User: The target is a DUF2080 family transposase-associated protein from an unclassified Methanosphaera.

Target sequence: MRRRKRKQEKLPLTDFKLNISDDIMEDLRKRIDHLTGVKEVVEQEDRIVYTTRNMPFVTLIPQDDCISVVCELPYDRILDMSRKCEVQPYATEDKVDIVTYKVKTKFDLQYAVSIVQQSFIYRSRLKL

Starting binder: GKRIYLGTYILEDENGEKYPHITVMIADEDEDPDEVKEELEEISKERLEEFIEALKEELGEDSEVKVHDFKVYVFDEEDDAPDIQEYVLENQ

Co-folded model of the target and the binder:
Amino acid sequence: MRRRKRKQEKLPLTDFKLNISDDIMEDLRKRIDHLTGVKEVVEQEDRIVYTTRNMPFVTLIPQDDCISVVCELPYDRILDMSRKCEVQPYATEDKVDIVTYKVKTKFDLQYAVSIVQQSFIYRSRLKL
Amino acid sequence: GKRIYLGTYILEDENGEKYPHITVMIADEDEDPDEVKEELEEISKERLEEFIEALKEELGEDSEVKVHDFKVYVFDEEDDAPDIQEYVLENQ
Repeated sequence: MRRRKRKQEKLPLTDFKLNISDDIMEDLRKRIDHLTGVKEVVEQEDRIVYTTRNMPFVTLIPQDDCISVVCELPYDRILDMSRKCEVQPYATEDKVDIVTYKVKTKFDLQYAVSIVQQSFIYRSRLKL
Repeated sequence: GKRIYLGTYILEDENGEKYPHITVMIADEDEDPDEVKEELEEISKERLEEFIEALKEELGEDSEVKVHDFKVYVFDEEDDAPDIQEYVLENQ
């Protein structure tokens, strides 16, 4: 058996085919899971939702070539100085913005963690 | 109650593009704020080196990256979610 054939075979991935996203996805999940009082909920086998105080604050959607990090909150509650996030104003049923950041690289991972932590603050301290 | 500590570094590239590096800690009101801020800065510095390395991989290893001084914003548990842009921009 030649070693090159085994090196060229795709690694076992759950439900998507991103060569580097598996490591990035795992690190992203670990960093979100370390936030105080966060719970992970897997939905429909194709996305992961994180909640705090039973309120969703981020959804991870693995895609073919990236991970979409989706947060629902007013965009002015996120510090995104270079405008790297995609924003859909008033797009939810409750008329809150949808803020999306697509993660492909290690830089994207670091930037996304900062976005996620800010969404976490918003939801963890939202008065009901 | 609890306090939320938001630690920020801001990275700036040669074109003036700014990249916030945010770290959050939640601590009891009984904890010494200075001790919490020291721990937050330590954690944030550890991640900052990874952030700078990753940014240089995107921009080119010869790129100059300016790091603005670490700042901490403290919010009480009963406060509404903060307007982070206002806090950061007004205190730069």

Model: The structures and outcomes that follow are all computed predictions, untested by experiment.

User: What happens with binder mutations E17→A, E50→R, E57→N and D80→S?

Model: E17 in strand 2 hydrogen-bonds to target S82. E50 and E57 in helix 1 and loop residue D80 only graze the target, E50 at R31 and Q110. Computed binding drops sharply, and no reliable bound arrangement emerges. Removing four acidic side chains, three near target arginines or lysines, may spoil the charge match. The starting design remains the baseline.

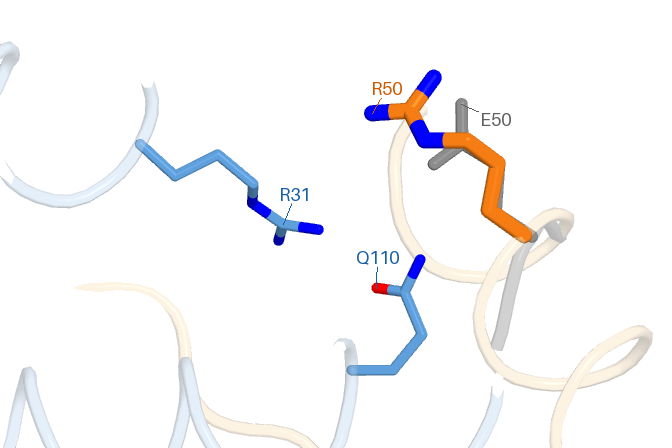
E50→R is overlaid on the earlier pose near target R31 and Q110, with the old side chain gray, the new orange and target residues blue. Only one of the repeated predictions is pictured each time, with dashes for its possible hydrogen bonds; the discussion ignores those that don't recur across predictions.

User: What about V24→L with Q85→K?

Model: V24 in strand 2 touches target Q117 and I121, while Q85 in helix 2 meets target D76, I78 and L79. This mutant is a better predicted binder and becomes the baseline. L24 loses a backbone hydrogen bond to Q117 but reaches target L35, and K85 forms a backbone-to-backbone bond with target R77. Either the added nonpolar contact or the new backbone pairing could be responsible.

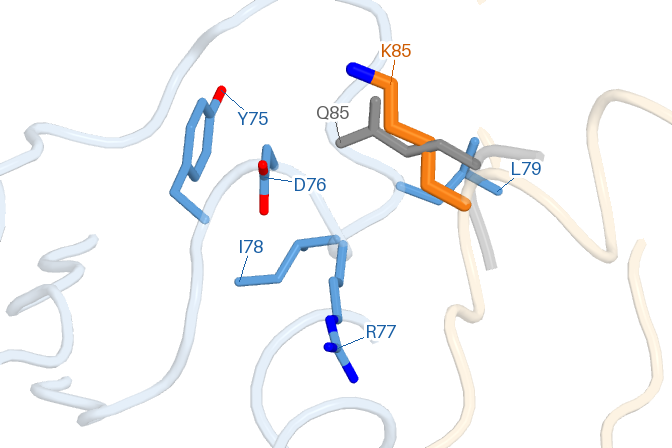
Q85→K is shown beside target Y75 through L79.

User: And L24→K with P82→I?

Model: L24 lies against target L35, Q117 and I121, and loop residue P82 against target R125. The result is a far poorer predicted binder that cannot be placed with confidence. Lysine may bring charge into a largely nonpolar patch, and losing proline may loosen the loop.

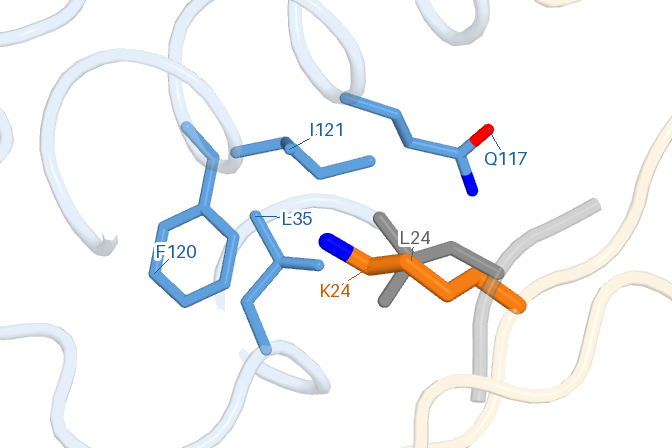
L24→K appears among target L35, Q117, F120 and I121.

User: How do E77→Q and A81→I fare?

Model: In that same loop, E77 skims target R125 and K127. A81 touches target Y122 and makes backbone hydrogen bonds with target R77 and R125. Computed binding goes down. Q77 stays peripheral, while I81 contacts target Y122, R125 and L126 but loses both bonds. Its bulk may push the loop out of position.

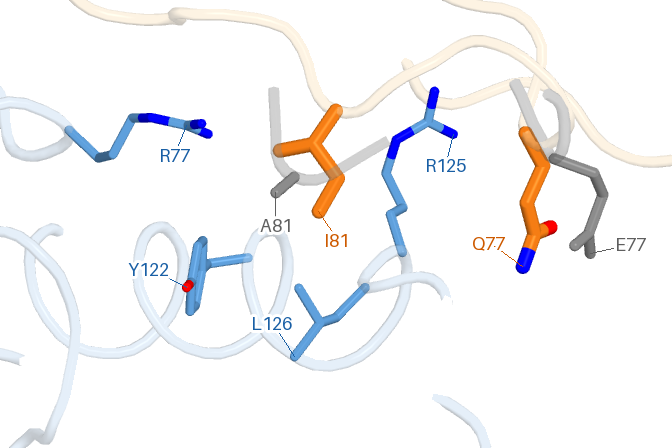
A81→I and E77→Q are drawn with target R77, Y122, R125 and L126.

User: What of L6→I with A81→L?

Model: L6 in strand 1 rests on target I121, and A81 has the backbone bonds just described. This too is a poorer predicted binder. I6 keeps its contact, but L81 retains only target Y122. Two larger residues at position 81 now lose the same bonds, suggesting limited room, though neither is tried alone.

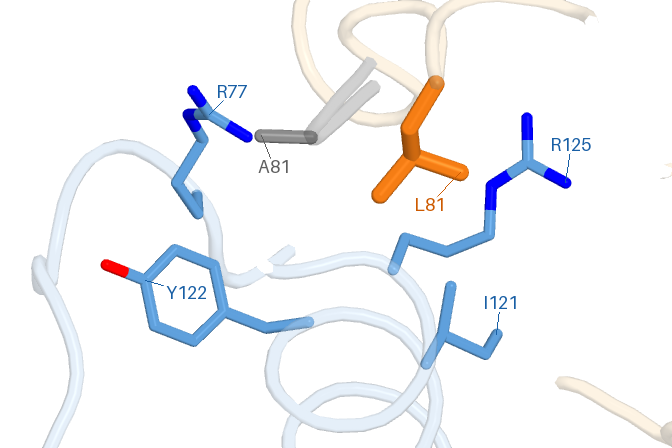
A81→L is shown near target R77, I121, Y122 and R125, with the old binder overlaid on the new pose.

User: And Y19→F with E77→V?

Model: Y19 in strand 2 touches target K84 and F107, while E77 sits at the rim. Predicted binding falls. F19 adds target Y111 and V77 makes a backbone bond to target R125, but binder K2, I4 and E17 each lose an interaction. This mixed exchange offers no clear explanation.

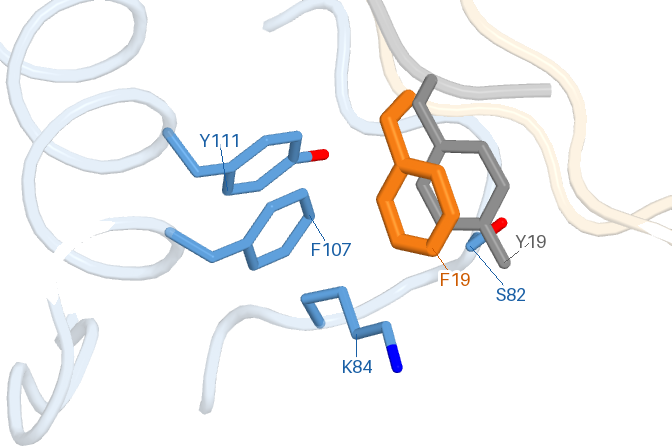
Y19→F appears with target S82, K84, F107 and Y111.

User: What does P20→A do alone?

Model: P20 in strand 2 nestles against target L79 and M81. Computed binding is about the same, so the baseline stays. Alanine keeps both contacts, suggesting that a small nonpolar side chain suffices without the proline ring.

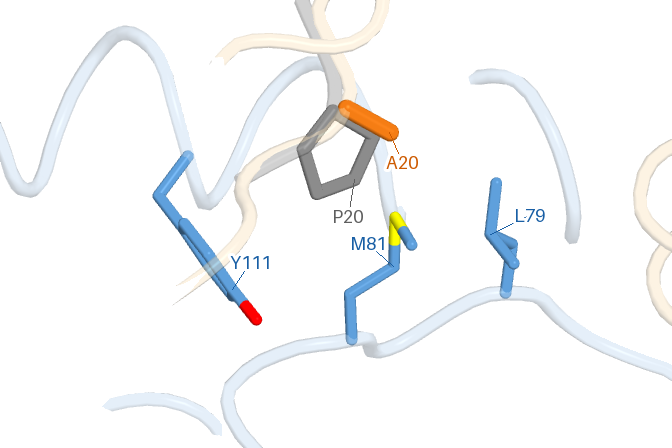
P20→A is drawn beside target L79, M81 and Y111.

User: How about E17→K, R47→H, E77→Y and E78→P together?

Model: E17 bonds to target S82, R47 in helix 1 lies against target R31, and E77 and E78 brush target K127. Computed binding goes down steeply. The binder shifts: H47 still meets R31 and Y77 reaches target S124, but K17 and P78 have no stable partners, and strand 1 loses contacts. Removing several acids may again hurt against this basic surface, though no single mutation can be blamed.

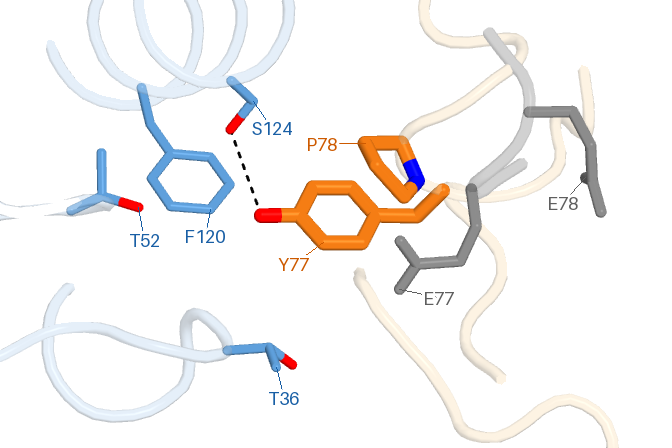
E77→Y and E78→P are shown with target T36, T52, F120 and S124, with the old binder overlaid on the new pose.

User: And R47→Q by itself?

Model: R47 places its positive charge close to target R31. Predicted binding is essentially unchanged, and the mutation is not kept. Q47 scarcely reaches R31, so relief from repulsion may be offset by lost packing.

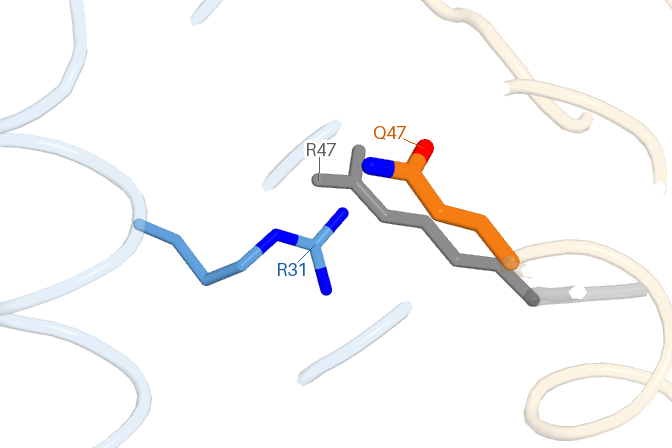
R47→Q appears next to target R31.

User: What comes of R3→Y with E77→Y?

Model: R3 in strand 1 and E77 both make glancing contact with target R125. The pair gives a poorer predicted binder. Y3 finds no lasting partner, while Y77 hydrogen-bonds to the backbone of target S124. Losses elsewhere, including binder L6 against target I121, may outweigh that gain.

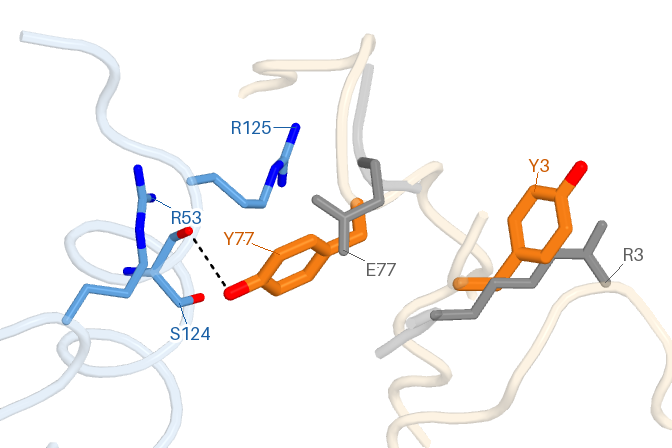
E77→Y and R3→Y are drawn with target R53, S124 and R125.

User: What about F75→Y?

Model: F75 in strand 3 presses against target I121 and makes a backbone bond to target R125. Computed binding declines. Y75 loses that bond and hardly touches I121, which also loses binder I4. The added hydroxyl probably fits poorly in this nonpolar cluster.

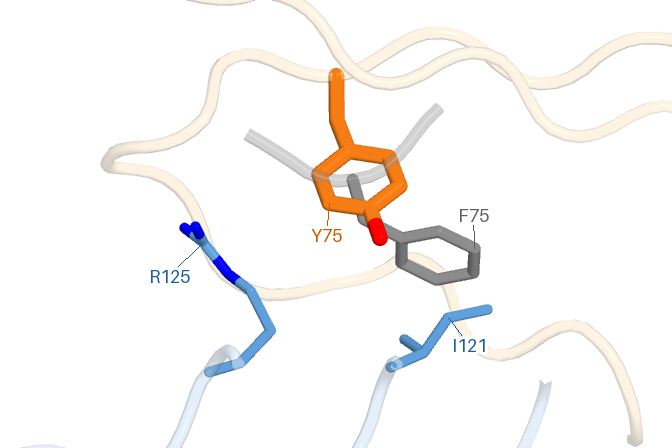
F75→Y is shown beside target I121 and R125.

User: And Y19→I, L24→Y, F51→W and I84→T?

Model: Y19 and helix 1 residue F51 both contact target F107. L24 and helix 2 residue I84 both contact target I121, with I84 also meeting target Q118 and R77. This mutant is a much poorer predicted binder, with no dependable placement. Enlarging two interface side chains while shrinking two others probably disrupts the fit around both patches.

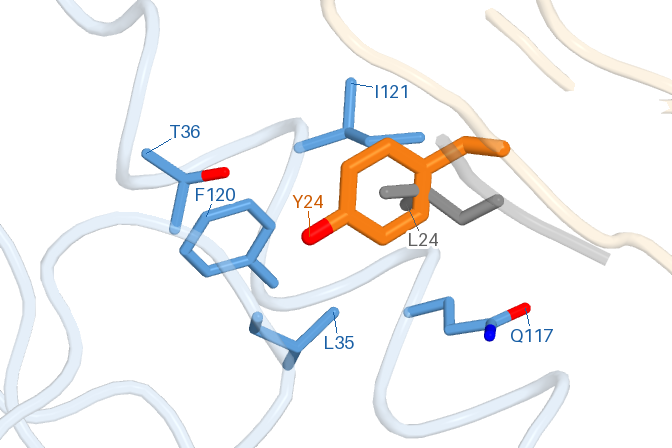
L24→Y appears among target L35, T36, Q117, F120 and I121.

User: How does L24→A with R47→N do?

Model: L24 spans target L35, Q117 and I121, and R47 faces target R31. Computed binding goes up, making this the baseline. A24 keeps I121 and restores the backbone bond to Q117, while N47 touches R31 without repelling it. Binder P20 and I22 also gain backbone bonds to target S114. Alanine may let strand 2 settle closer, but leucine is part of an earlier gain, so smaller is not necessarily better, and N47 may contribute.

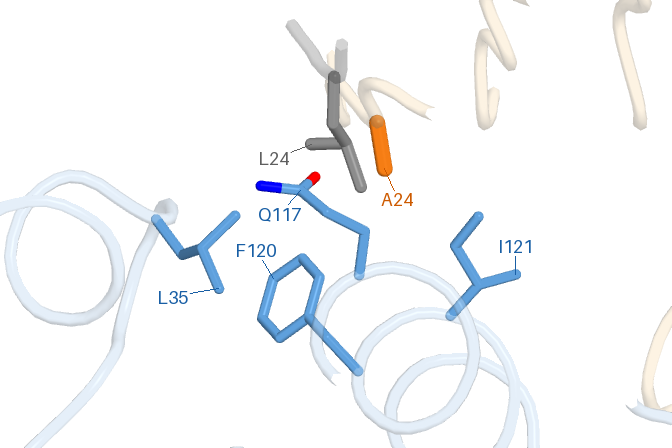
L24→A is drawn with target L35, Q117, F120 and I121.

User: What does I43→E do?

Model: I43 in helix 1 has no consistent contact with the target. The mutant is a better predicted binder and takes over as the baseline. E43 hydrogen-bonds to target H34, so the gain plausibly comes from giving an idle position a polar partner.

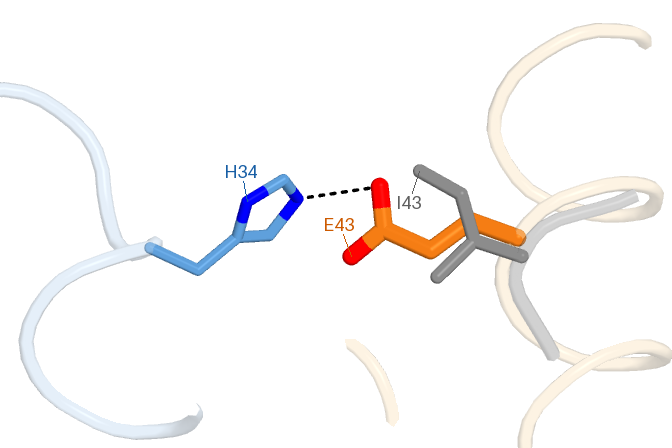
I43→E is shown near target H34.

User: And I4→L, T8→S, P20→A and Y87→L?

Model: I4 in strand 1 touches target I121 and R125, and P20 sits against target L79, M81 and Y111. T8 in strand 1 and Y87 in helix 2 lack regular target partners. Computed binding rises, and all four enter the baseline. L4 keeps its contacts, A20 keeps all but Y111, and S8 and L87 stay off the interface. Binder A81 gains packing against target R125, but other contacts disappear, leaving the cause unclear.

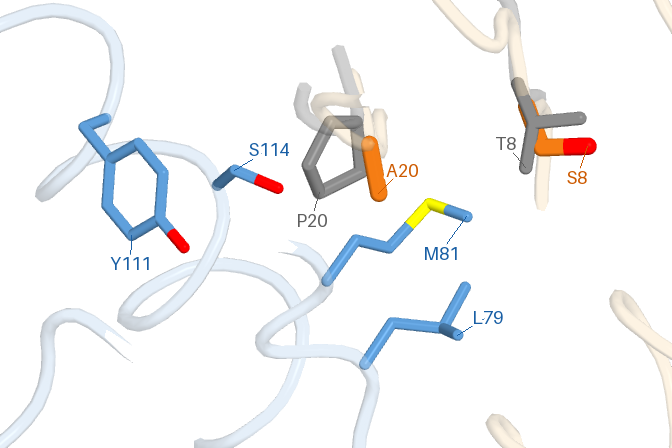
P20→A and T8→S appear with target L79, M81, Y111 and S114.

User: What about E43→H?

Model: E43 holds the hydrogen bond to target H34. Predicted binding stays roughly level, so the baseline keeps glutamate. H43 packs against H34 instead, suggesting that engaging this residue matters more than carrying a negative charge.

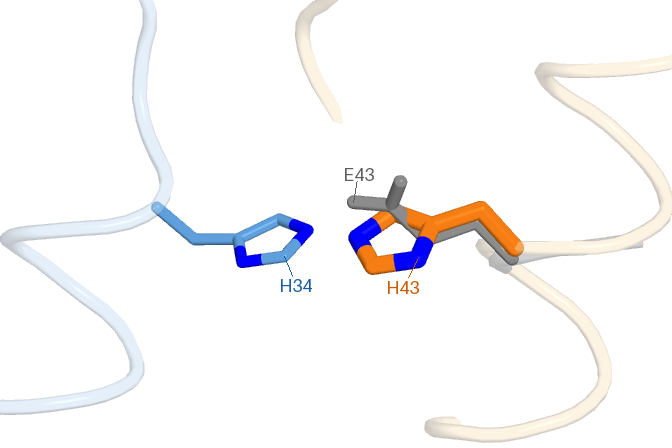
E43→H is drawn beside target H34.

User: Which design comes out best, and what does this target want?

Model: The best carries I4→L, T8→S, P20→A, V24→A, I43→E, R47→N, Q85→K and Y87→L. It is a far better predicted binder than the start, with a confidently modelled interface.

Final binder: GKRLYLGSYILEDENGEKYAHITAMIADEDEDPDEVKEELEEESKENLEEFIEALKEELGEDSEVKVHDFKVYVFDEEDDAPDIKELVLENQ

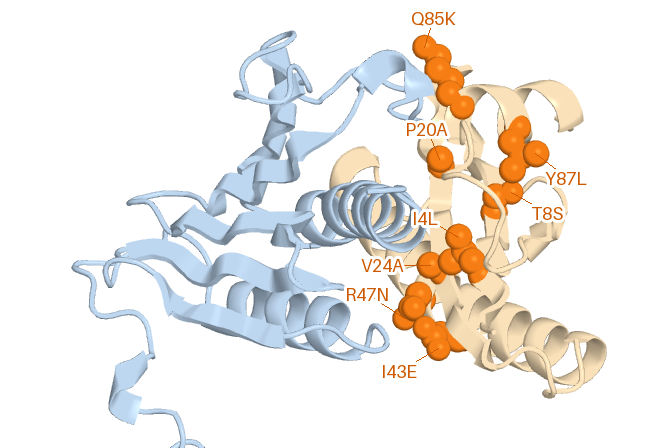
The whole complex shows the target in pale blue and the binder in pale orange, with side chains that differ from the start as orange spheres.

The predictions favor a binder whose strand 2 makes backbone bonds to target S114 and Q117, with alanine sufficient at positions 20 and 24 on either side of I22. Nonpolar side chains cover the surrounding patches: binder L4 and L6 on target I121, binder Y19, F51 and L55 on target F107, and binder V88 and L89 on target L79. A small residue at 81 appears to preserve backbone bonds to target R77 and R125, while binder I84 and K85 also pair with the R77 backbone. In helix 1, the predictions favor glutamate or histidine at 43 facing target H34, and the best design meets target R31 with neutral N47 and a salt bridge from E50.

They disfavor tyrosine in place of binder F75. Less certainly, because these mutations come in combinations, they also argue against bulk at 81, lysine or tyrosine at 24, replacing E77, and stripping several acidic residues from the binder's rim.